User: The target is a 3'-5' exoribonuclease from Pseudomonas: MPFAFLDTEFTSLTAHAKLVSLALVIPEGPEFYVELPQNWALADCTDFVVDIVLPQLEPAQYGMSVPEARDALWQFLSRFDEEIIVCCDAPLWDWEFFSQLAYRHGKWPANVRNAPRKSYDLIPDLAEAIAEEQVPHHALLDARLAAELYLAATRR
The starting design is a 68-residue minibinder: SLRFISELRRLWRNDNPEEFIKLILFVLSMLRDIINNKNLSEEEREFYIKEYEEMAEILRKYLERREQ

The two are predicted to dock like this:
């Protein structure tokens, strides 16, 4: 039963946020990462996003349209024959963006639980770990960090 | 992004009550809207109700701390 650690970067902490990038990392497993350069405008972005998030993007390598990203995500998820449980820390943004992308032709992926888990439930010291770490604010690197913290918390 | 959790902790620790309360009230209003208006699976509804209760508890604890 794999957990998949979801992280997104988006234009603002508001109800009108636009998805910038999305990553899904299975601990010790495969990774998914996409950037959506045509999904947002510079005017949508807070100063933090402009200064910290956008300079780390590589749209020539990872950029996709929303329909392409939906197909790529569906293909990634379809490779698993076990139920996947998505974990995130900000479901109002992370899970909502994931859900909008994961629905394809009106269908939910059969092997993905249609409810997330909070990363806090799996990584009790997450908030203190990220306060001590220099968090990159890159969806893939941040999702990898969550997956690494999960593995550390589960070791004996 | 880990930005939401980091921002909540920063506002809590720096004793910035207007911004902290404003952010949590905004989150509570969005959660209430989703719970009442979105077509959710049973598991998703239970998840969001639990999230709402936890955010409300965080606000309650913050306000209690300030009364001390």
How does it sit on the target?

Model: The structures and binding effects here all come from computation, not measurement. The binder has three helices. Its N-terminus hydrogen-bonds to target Thr8 and Asp94, and helix 1 meets target Leu13, Trp93 and Ile130. Helix 2 lies against target Leu92 and Trp93, and helix 3 reaches target Pro91, Trp95 and Lys118. This design is our initial reference.

User: Binder Ile34, in helix 2, rests against target Glu96. Does p.Ile34Val improve predicted binding?

Model: No; it is predicted to be neither better nor worse. The shorter valine leaves target Glu96 and only grazes Leu92, suggesting that the original contact contributes little. The reference stays.

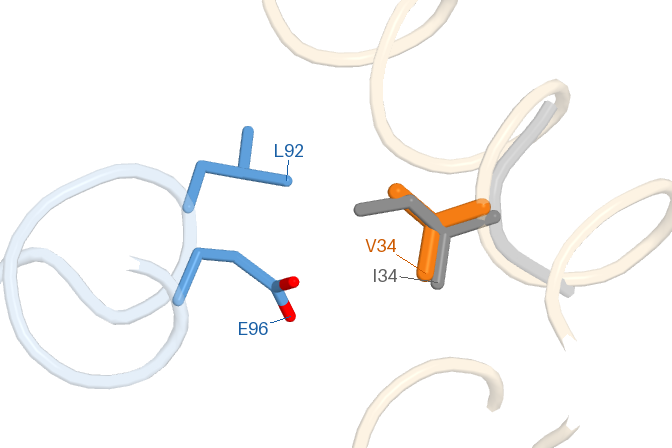
The p.Ile34Val replacement near target Leu92 and Glu96, with the old side chain gray, the new one orange and target residues blue. The close-ups each come from a single predicted structure, whose polar contacts are dashed; the text follows the consensus of the predictions, so the two can differ.

User: Binder Ser1 touches target Phe10 and bonds through its backbone to Thr8 and Asp94. Binder Leu2 contacts target Ile130, Val135 and Asp142, and binder Leu31 meets target Leu92. Do p.Ser1Asp, p.Leu2Thr and p.Leu31Ala together reduce predicted affinity?

Model: Yes, predicted affinity decreases, so the reference stays. Binder Asp1 keeps the backbone bonds but brings negative charge near target Glu9. Binder Thr2 retains only target Ile130, and binder Ala31 scarcely reaches target Leu92. Repulsion and thinner packing could both contribute.

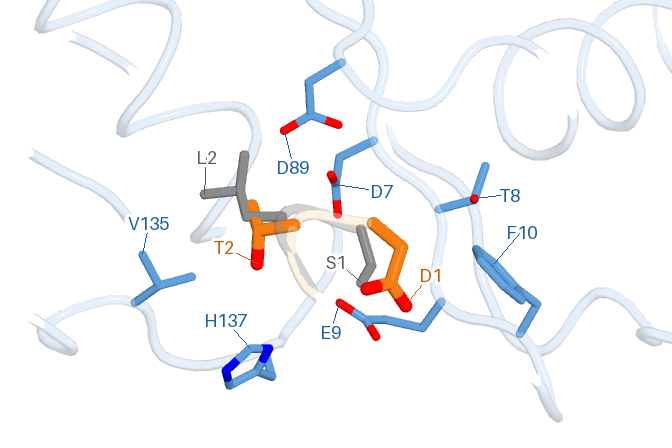
The p.Ser1Asp and p.Leu2Thr replacements, with target Asp7, Glu9, Phe10 and Val135.

User: Binder Arg3 lies against target Leu13 and Phe48 and hydrogen-bonds to Thr46. Does p.Arg3Leu cost us any modelled binding?

Model: No cost; predicted binding holds, and the reference is unchanged. Leucine keeps the nonpolar contacts without the hydrogen bond, so packing seems to matter more here than charge.

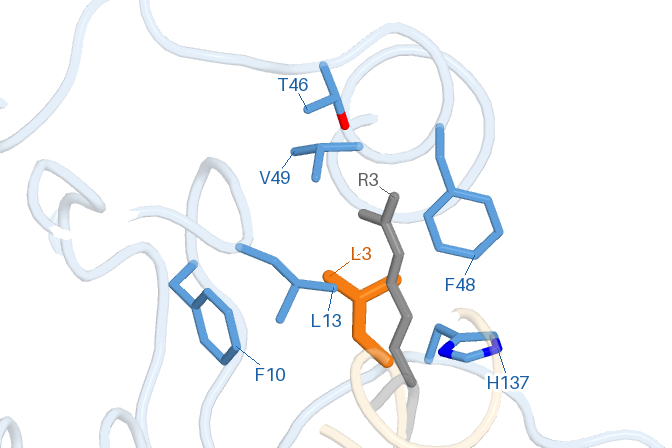
The p.Arg3Leu replacement, with target Leu13, Thr46 and Phe48.

User: Binder Ser1 bonds to target Thr8 and Asp94, binder Phe4 nestles against target Leu13 and Trp93, and binder Glu51 touches target Pro91 and pairs with Lys118. Relative to the reference, would p.Ser1Arg, p.Phe4Asp and p.Glu51Leu be expected to raise or lower binding?

Model: They are predicted to lower it sharply, so the variant is dropped. No reliable bound arrangement emerges. Crowding at the N-terminus, charge on a hydrophobic patch and loss of a salt bridge are all possible causes.

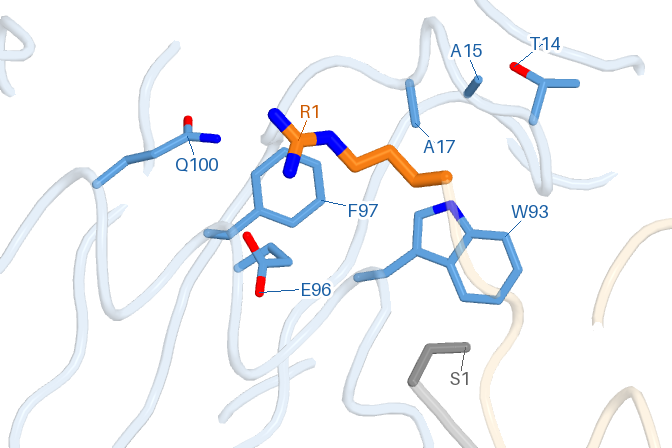
The p.Ser1Arg replacement, overlaid on the earlier design's pose, with target Trp93, Glu96 and Phe97.

User: Binder Arg3 contacts target Leu13, Thr46 and Phe48. Binder Glu44 hydrogen-bonds to target Trp95 and sits near the like-charged Glu96. Is p.Arg3Tyr with p.Glu44Pro a predicted improvement?

Model: No; modelled binding is about level, and the reference stays. The tyrosine keeps arginine's partners and adds target Phe10, Ser12 and Val49. The proline touches target Asn114 instead of Trp95, and binder Lys38 loses its salt bridge to target Glu96. Gains and losses may cancel.

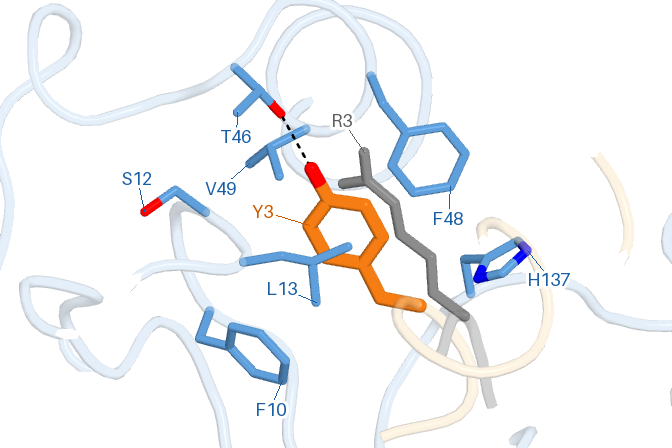
The p.Arg3Tyr replacement, with target Phe10, Leu13, Phe48 and Val49.

User: Binder Leu2 sits against target Ile130, Val135 and Asp142, while binder Glu53 has no lasting target contact. Do p.Leu2Arg and p.Glu53Ala reduce computed affinity?

Model: No, predicted affinity increases, and this variant becomes the reference. Binder Arg2 preserves leucine's packing while adding a salt bridge to target Asp89 and a hydrogen bond to the Asp142 backbone. A long, positive side chain plausibly suits this partly nonpolar, partly acidic site. Binder Ala53 makes no steady contact, though its contribution cannot be separated out.

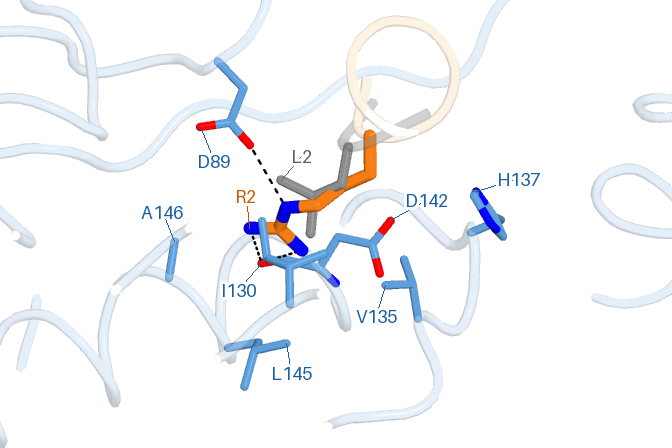
The p.Leu2Arg replacement, with target Asp89, Ile130, Val135 and Asp142.

User: Binder Arg3 now rests on target Leu13 and Phe48, and binder Val27 on target Leu92. Do p.Arg3Asn and p.Val27Met cost us anything in predicted binding?

Model: Yes, binding is predicted to weaken, so neither is kept. The methionine still meets target Leu92, but the asparagine only brushes target Phe48 and His137. It may be too short and polar to pack as arginine, leucine and tyrosine do, although methionine could share the blame.

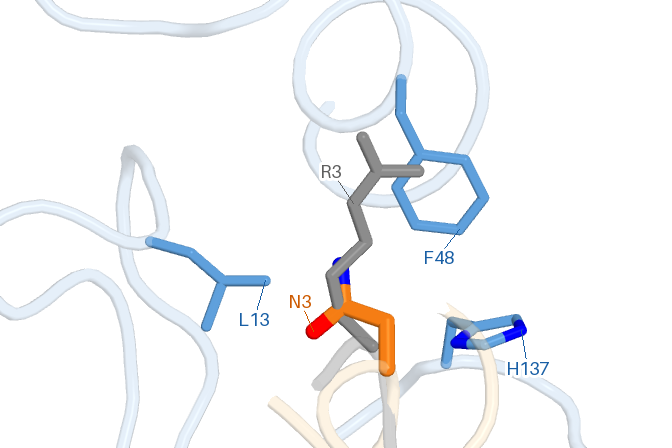
The p.Arg3Asn replacement, with target Leu13, Phe48 and His137.

User: In this reference, binder Ser1 contacts target Phe10 and Asp94, binder Phe4 meets target Ala90 and Trp93, and binder Glu51 pairs with target Lys118. Would p.Ser1Asp, p.Phe4Gln and p.Glu51Tyr be expected to raise or lower binding?

Model: A large drop is expected, and the reference stays. Again, the binder cannot be placed with confidence. The same positions change as in the earlier steep decline, suggesting that at least one is important without revealing which.

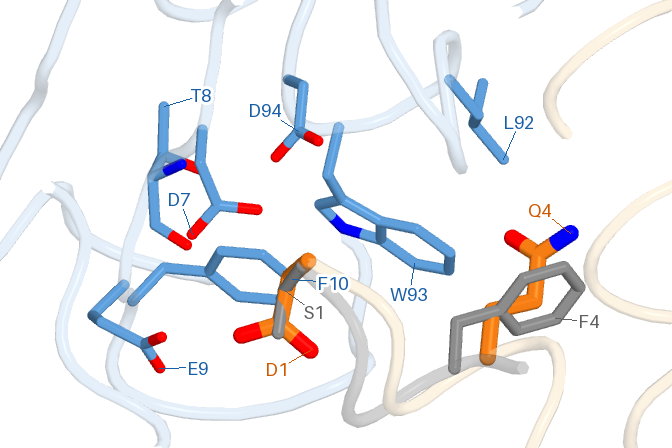
The p.Ser1Asp and p.Phe4Gln replacements, with target Asp7, Glu9, Trp93 and Asp94.

User: Binder Met30, in helix 2, touches target Ala15 and Leu92. Does p.Met30Gln represent an improvement in modelled binding?

Model: Yes, a predicted improvement, making it the new reference. Glutamine keeps target Leu92 but lets go of Ala15. The contacts do not explain the gain; perhaps a polar tip is more comfortable at a partly exposed site.

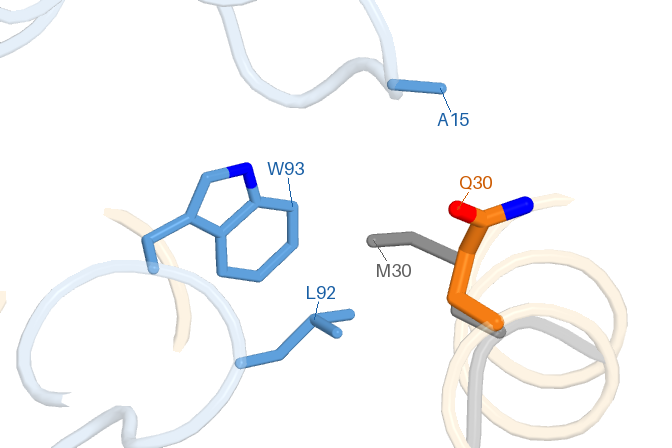
The p.Met30Gln replacement, with target Ala15, Leu92 and Trp93.

User: Binder Val27 fits against target Leu92 and Trp93. Does p.Val27Ala reduce predicted affinity?

Model: Yes, computed affinity falls, so valine stays. Alanine loses target Trp93 and hardly reaches Leu92. Binder Leu31 now contacts target Leu92, but apparently cannot make up for the hydrophobic surface that valine covers.

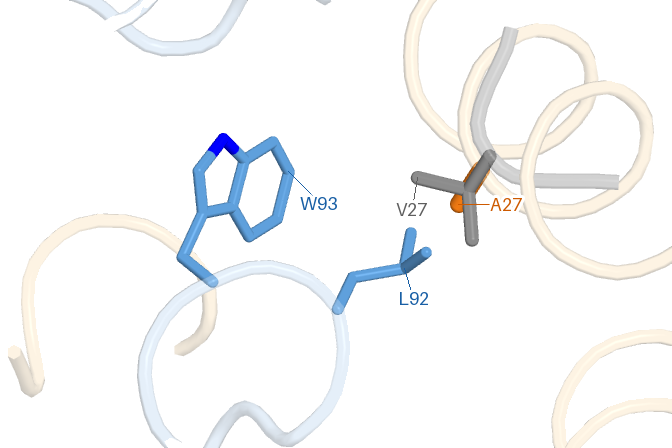
The p.Val27Ala replacement, with target Leu92 and Trp93.

User: Binder Ser1 touches target Phe10, with backbone bonds to Asp7, Thr8 and Asp94. Binder Ser6 grazes target Glu132, and binder Tyr62 has no steady partner on the target. Do p.Ser1Gly, p.Ser6Val and p.Tyr62Phe cost us any computed binding?

Model: No, the prediction is a gain, and all three enter the reference. Binder Gly1 gives up target Phe10 but keeps the backbone bonds. Binder Val6 packs against target His137, while binder Phe62 remains off the interface. Binder Arg2 also gains a backbone bond to target Asp7, and binder Phe4 regains target Leu13. Helix 1 may seat more snugly, but no single replacement can take the credit.

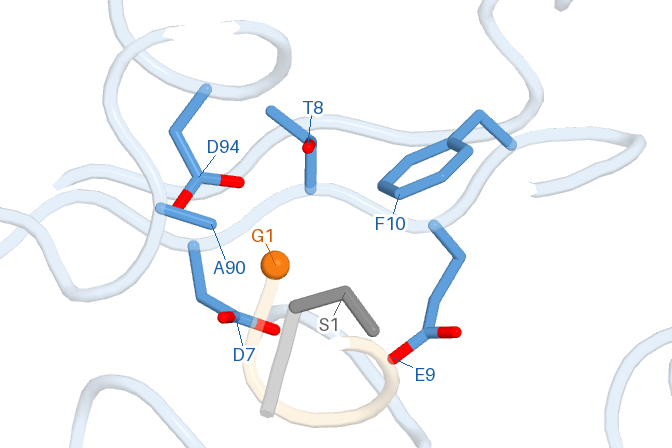
The p.Ser1Gly replacement, with target Asp7, Thr8, Phe10 and Asp94.

User: Binder Val27 still contacts target Leu92 and Trp93, and binder Glu67 makes no lasting contact. Would p.Val27Ala with p.Glu67Ala be predicted to raise or lower binding?

Model: The pair is expected to lower it, so the reference stands. Binder Ala67 stays clear of the target, and binder Ala27 again just skims target Leu92. Since p.Val27Ala alone also weakens predicted binding, lost packing is the probable cause.

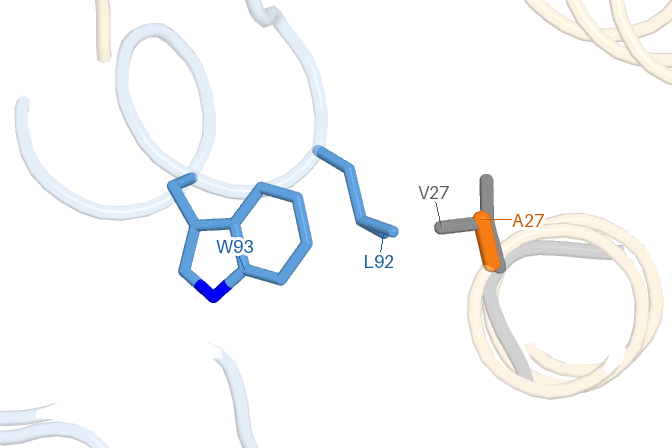
The p.Val27Ala replacement beside target Leu92 and Trp93.

User: Binder Asn39, in the loop after helix 2, has no stable target contact. Is p.Asn39Gln a predicted improvement?

Model: No; predicted binding is neither better nor worse. The longer amide finds no partner either, which probably explains the indifference. The replacement is not kept.

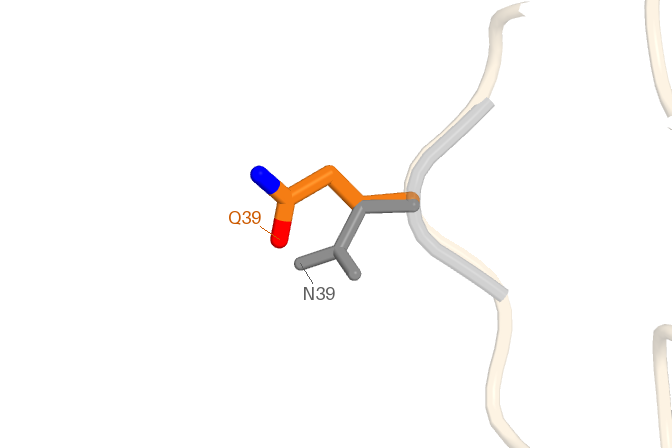
The p.Asn39Gln replacement, with no target residue close enough to draw.

User: Binder Arg3 lies on target Leu13, Phe48 and His137, and binder Phe26 on target Thr14, Ala15 and Trp93. Binder Tyr52 is off the interface. Do p.Arg3Leu, p.Phe26Gly and p.Tyr52Lys reduce modelled affinity?

Model: Yes, predicted affinity falls steeply, and the reference stays. None of the new residues holds a steady target contact, and binder Gly1 and Arg2 lose bonds to target Asp94 and Asp7, respectively. Since p.Arg3Leu is tolerated in the starting design, suspicion falls on the others. Glycine removes an aromatic ring and may loosen helix 2, while lysine could disturb the binder's own fold.

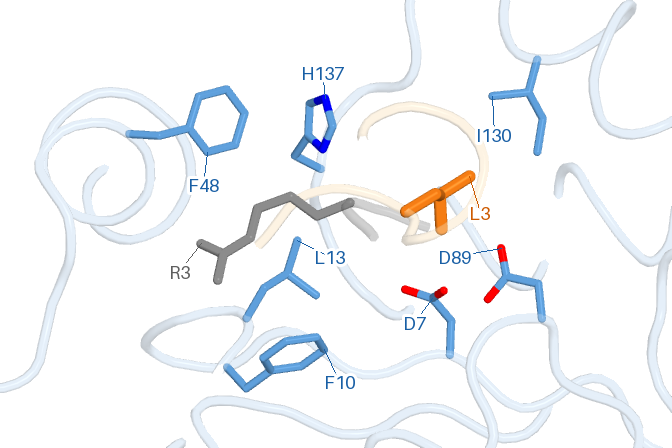
The p.Arg3Leu replacement, with target Phe10, Leu13, Phe48 and His137.

User: Neither binder Ser29 nor binder Asn39 steadily touches the target. Do p.Ser29Glu and p.Asn39Gln cost us anything in predicted binding?

Model: No cost; binding is expected to hold, leaving the reference as it is. Both new side chains stay away from the target, so the added charge presumably has little to act on.

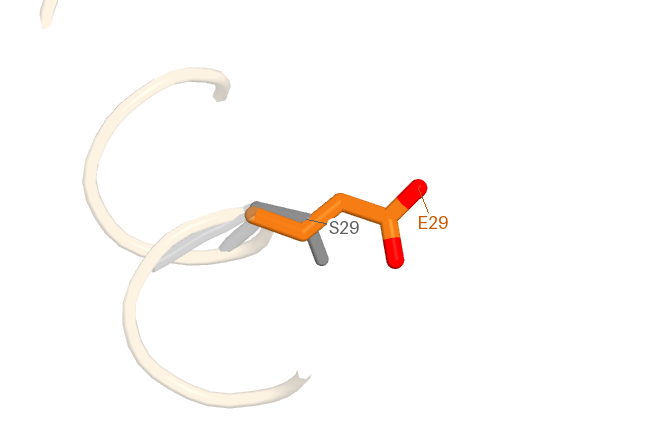
The p.Ser29Glu replacement, with no target residue near enough to show.

User: Binder Ile34 rests on target Glu96. Binder Glu51 contacts target Pro91 and forms a salt bridge with Lys118. Would p.Ile34Phe and p.Glu51Ile be expected to raise or lower binding?

Model: They are predicted to lower it greatly, so neither is adopted. The phenylalanine touches target Leu92 as well as Glu96. The isoleucine still meets target Lys118 but loses Pro91 and the salt bridge. Every variant replacing binder Glu51 fares far worse in the predictions, which points to that charge pair, though it never changes alone and the bulky ring may also fit poorly.

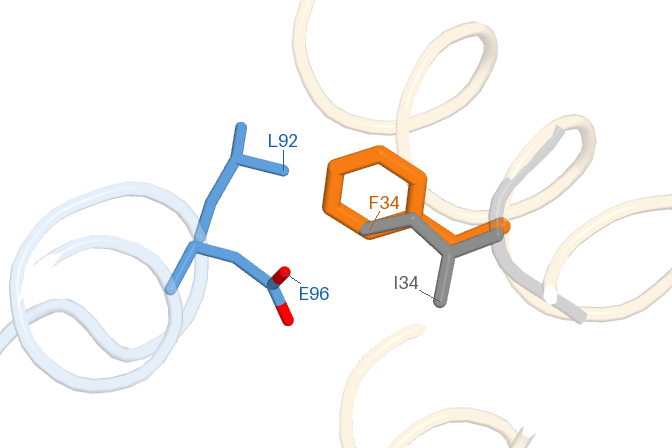
The p.Ile34Phe replacement, with target Leu92 and Glu96.

User: Which design comes out best overall?

Model: The one carrying p.Ser1Gly, p.Leu2Arg, p.Ser6Val, p.Met30Gln, p.Glu53Ala and p.Tyr62Phe. It is predicted to bind far better than the start, with a confidently modelled interface.
Its sequence is: GRRFIVELRRLWRNDNPEEFIKLILFVLSQLRDIINNKNLSEEEREFYIKEYAEMAEILRKFLERREQ

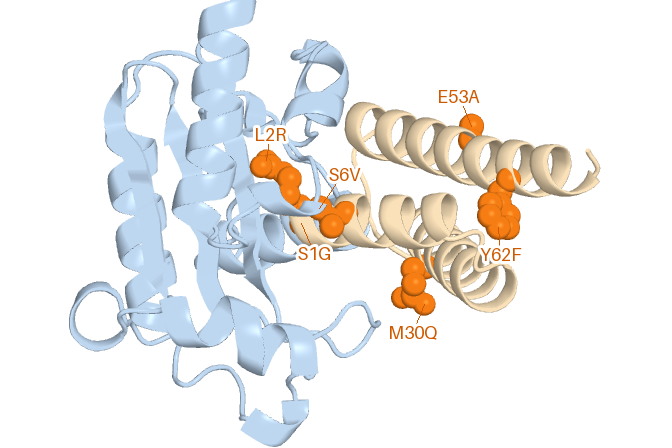
The whole final complex, with the target pale blue, the binder pale orange and side chains that differ from the start as orange spheres.

User: What does this target want from a binder?

Model: The predictions favor a small residue at binder position 1, with its backbone bonded to target Asp7, Thr8 and Asp94, followed by an arginine reaching target Asp89. Binder position 3 accepts several side chains large enough to cover target Leu13 and Phe48, and valine at position 6 fits against target His137.

Around target Leu92 and Trp93, they favor aromatic rings at binder positions 4 and 26, valine at 27 and glutamine at 30. On helix 3, they favor keeping binder Glu51 opposite target Lys118. Only the preferences for Val27 and Gln30 are isolated by single replacements; most others are inferred from combinations.

The predictions argue against shrinking binder Val27 and, less certainly, against charge at position 1, a short polar side chain at position 3, or removing Phe4, Phe26 or Glu51. Polar swaps at binder positions 29 and 39 appear to offer nothing.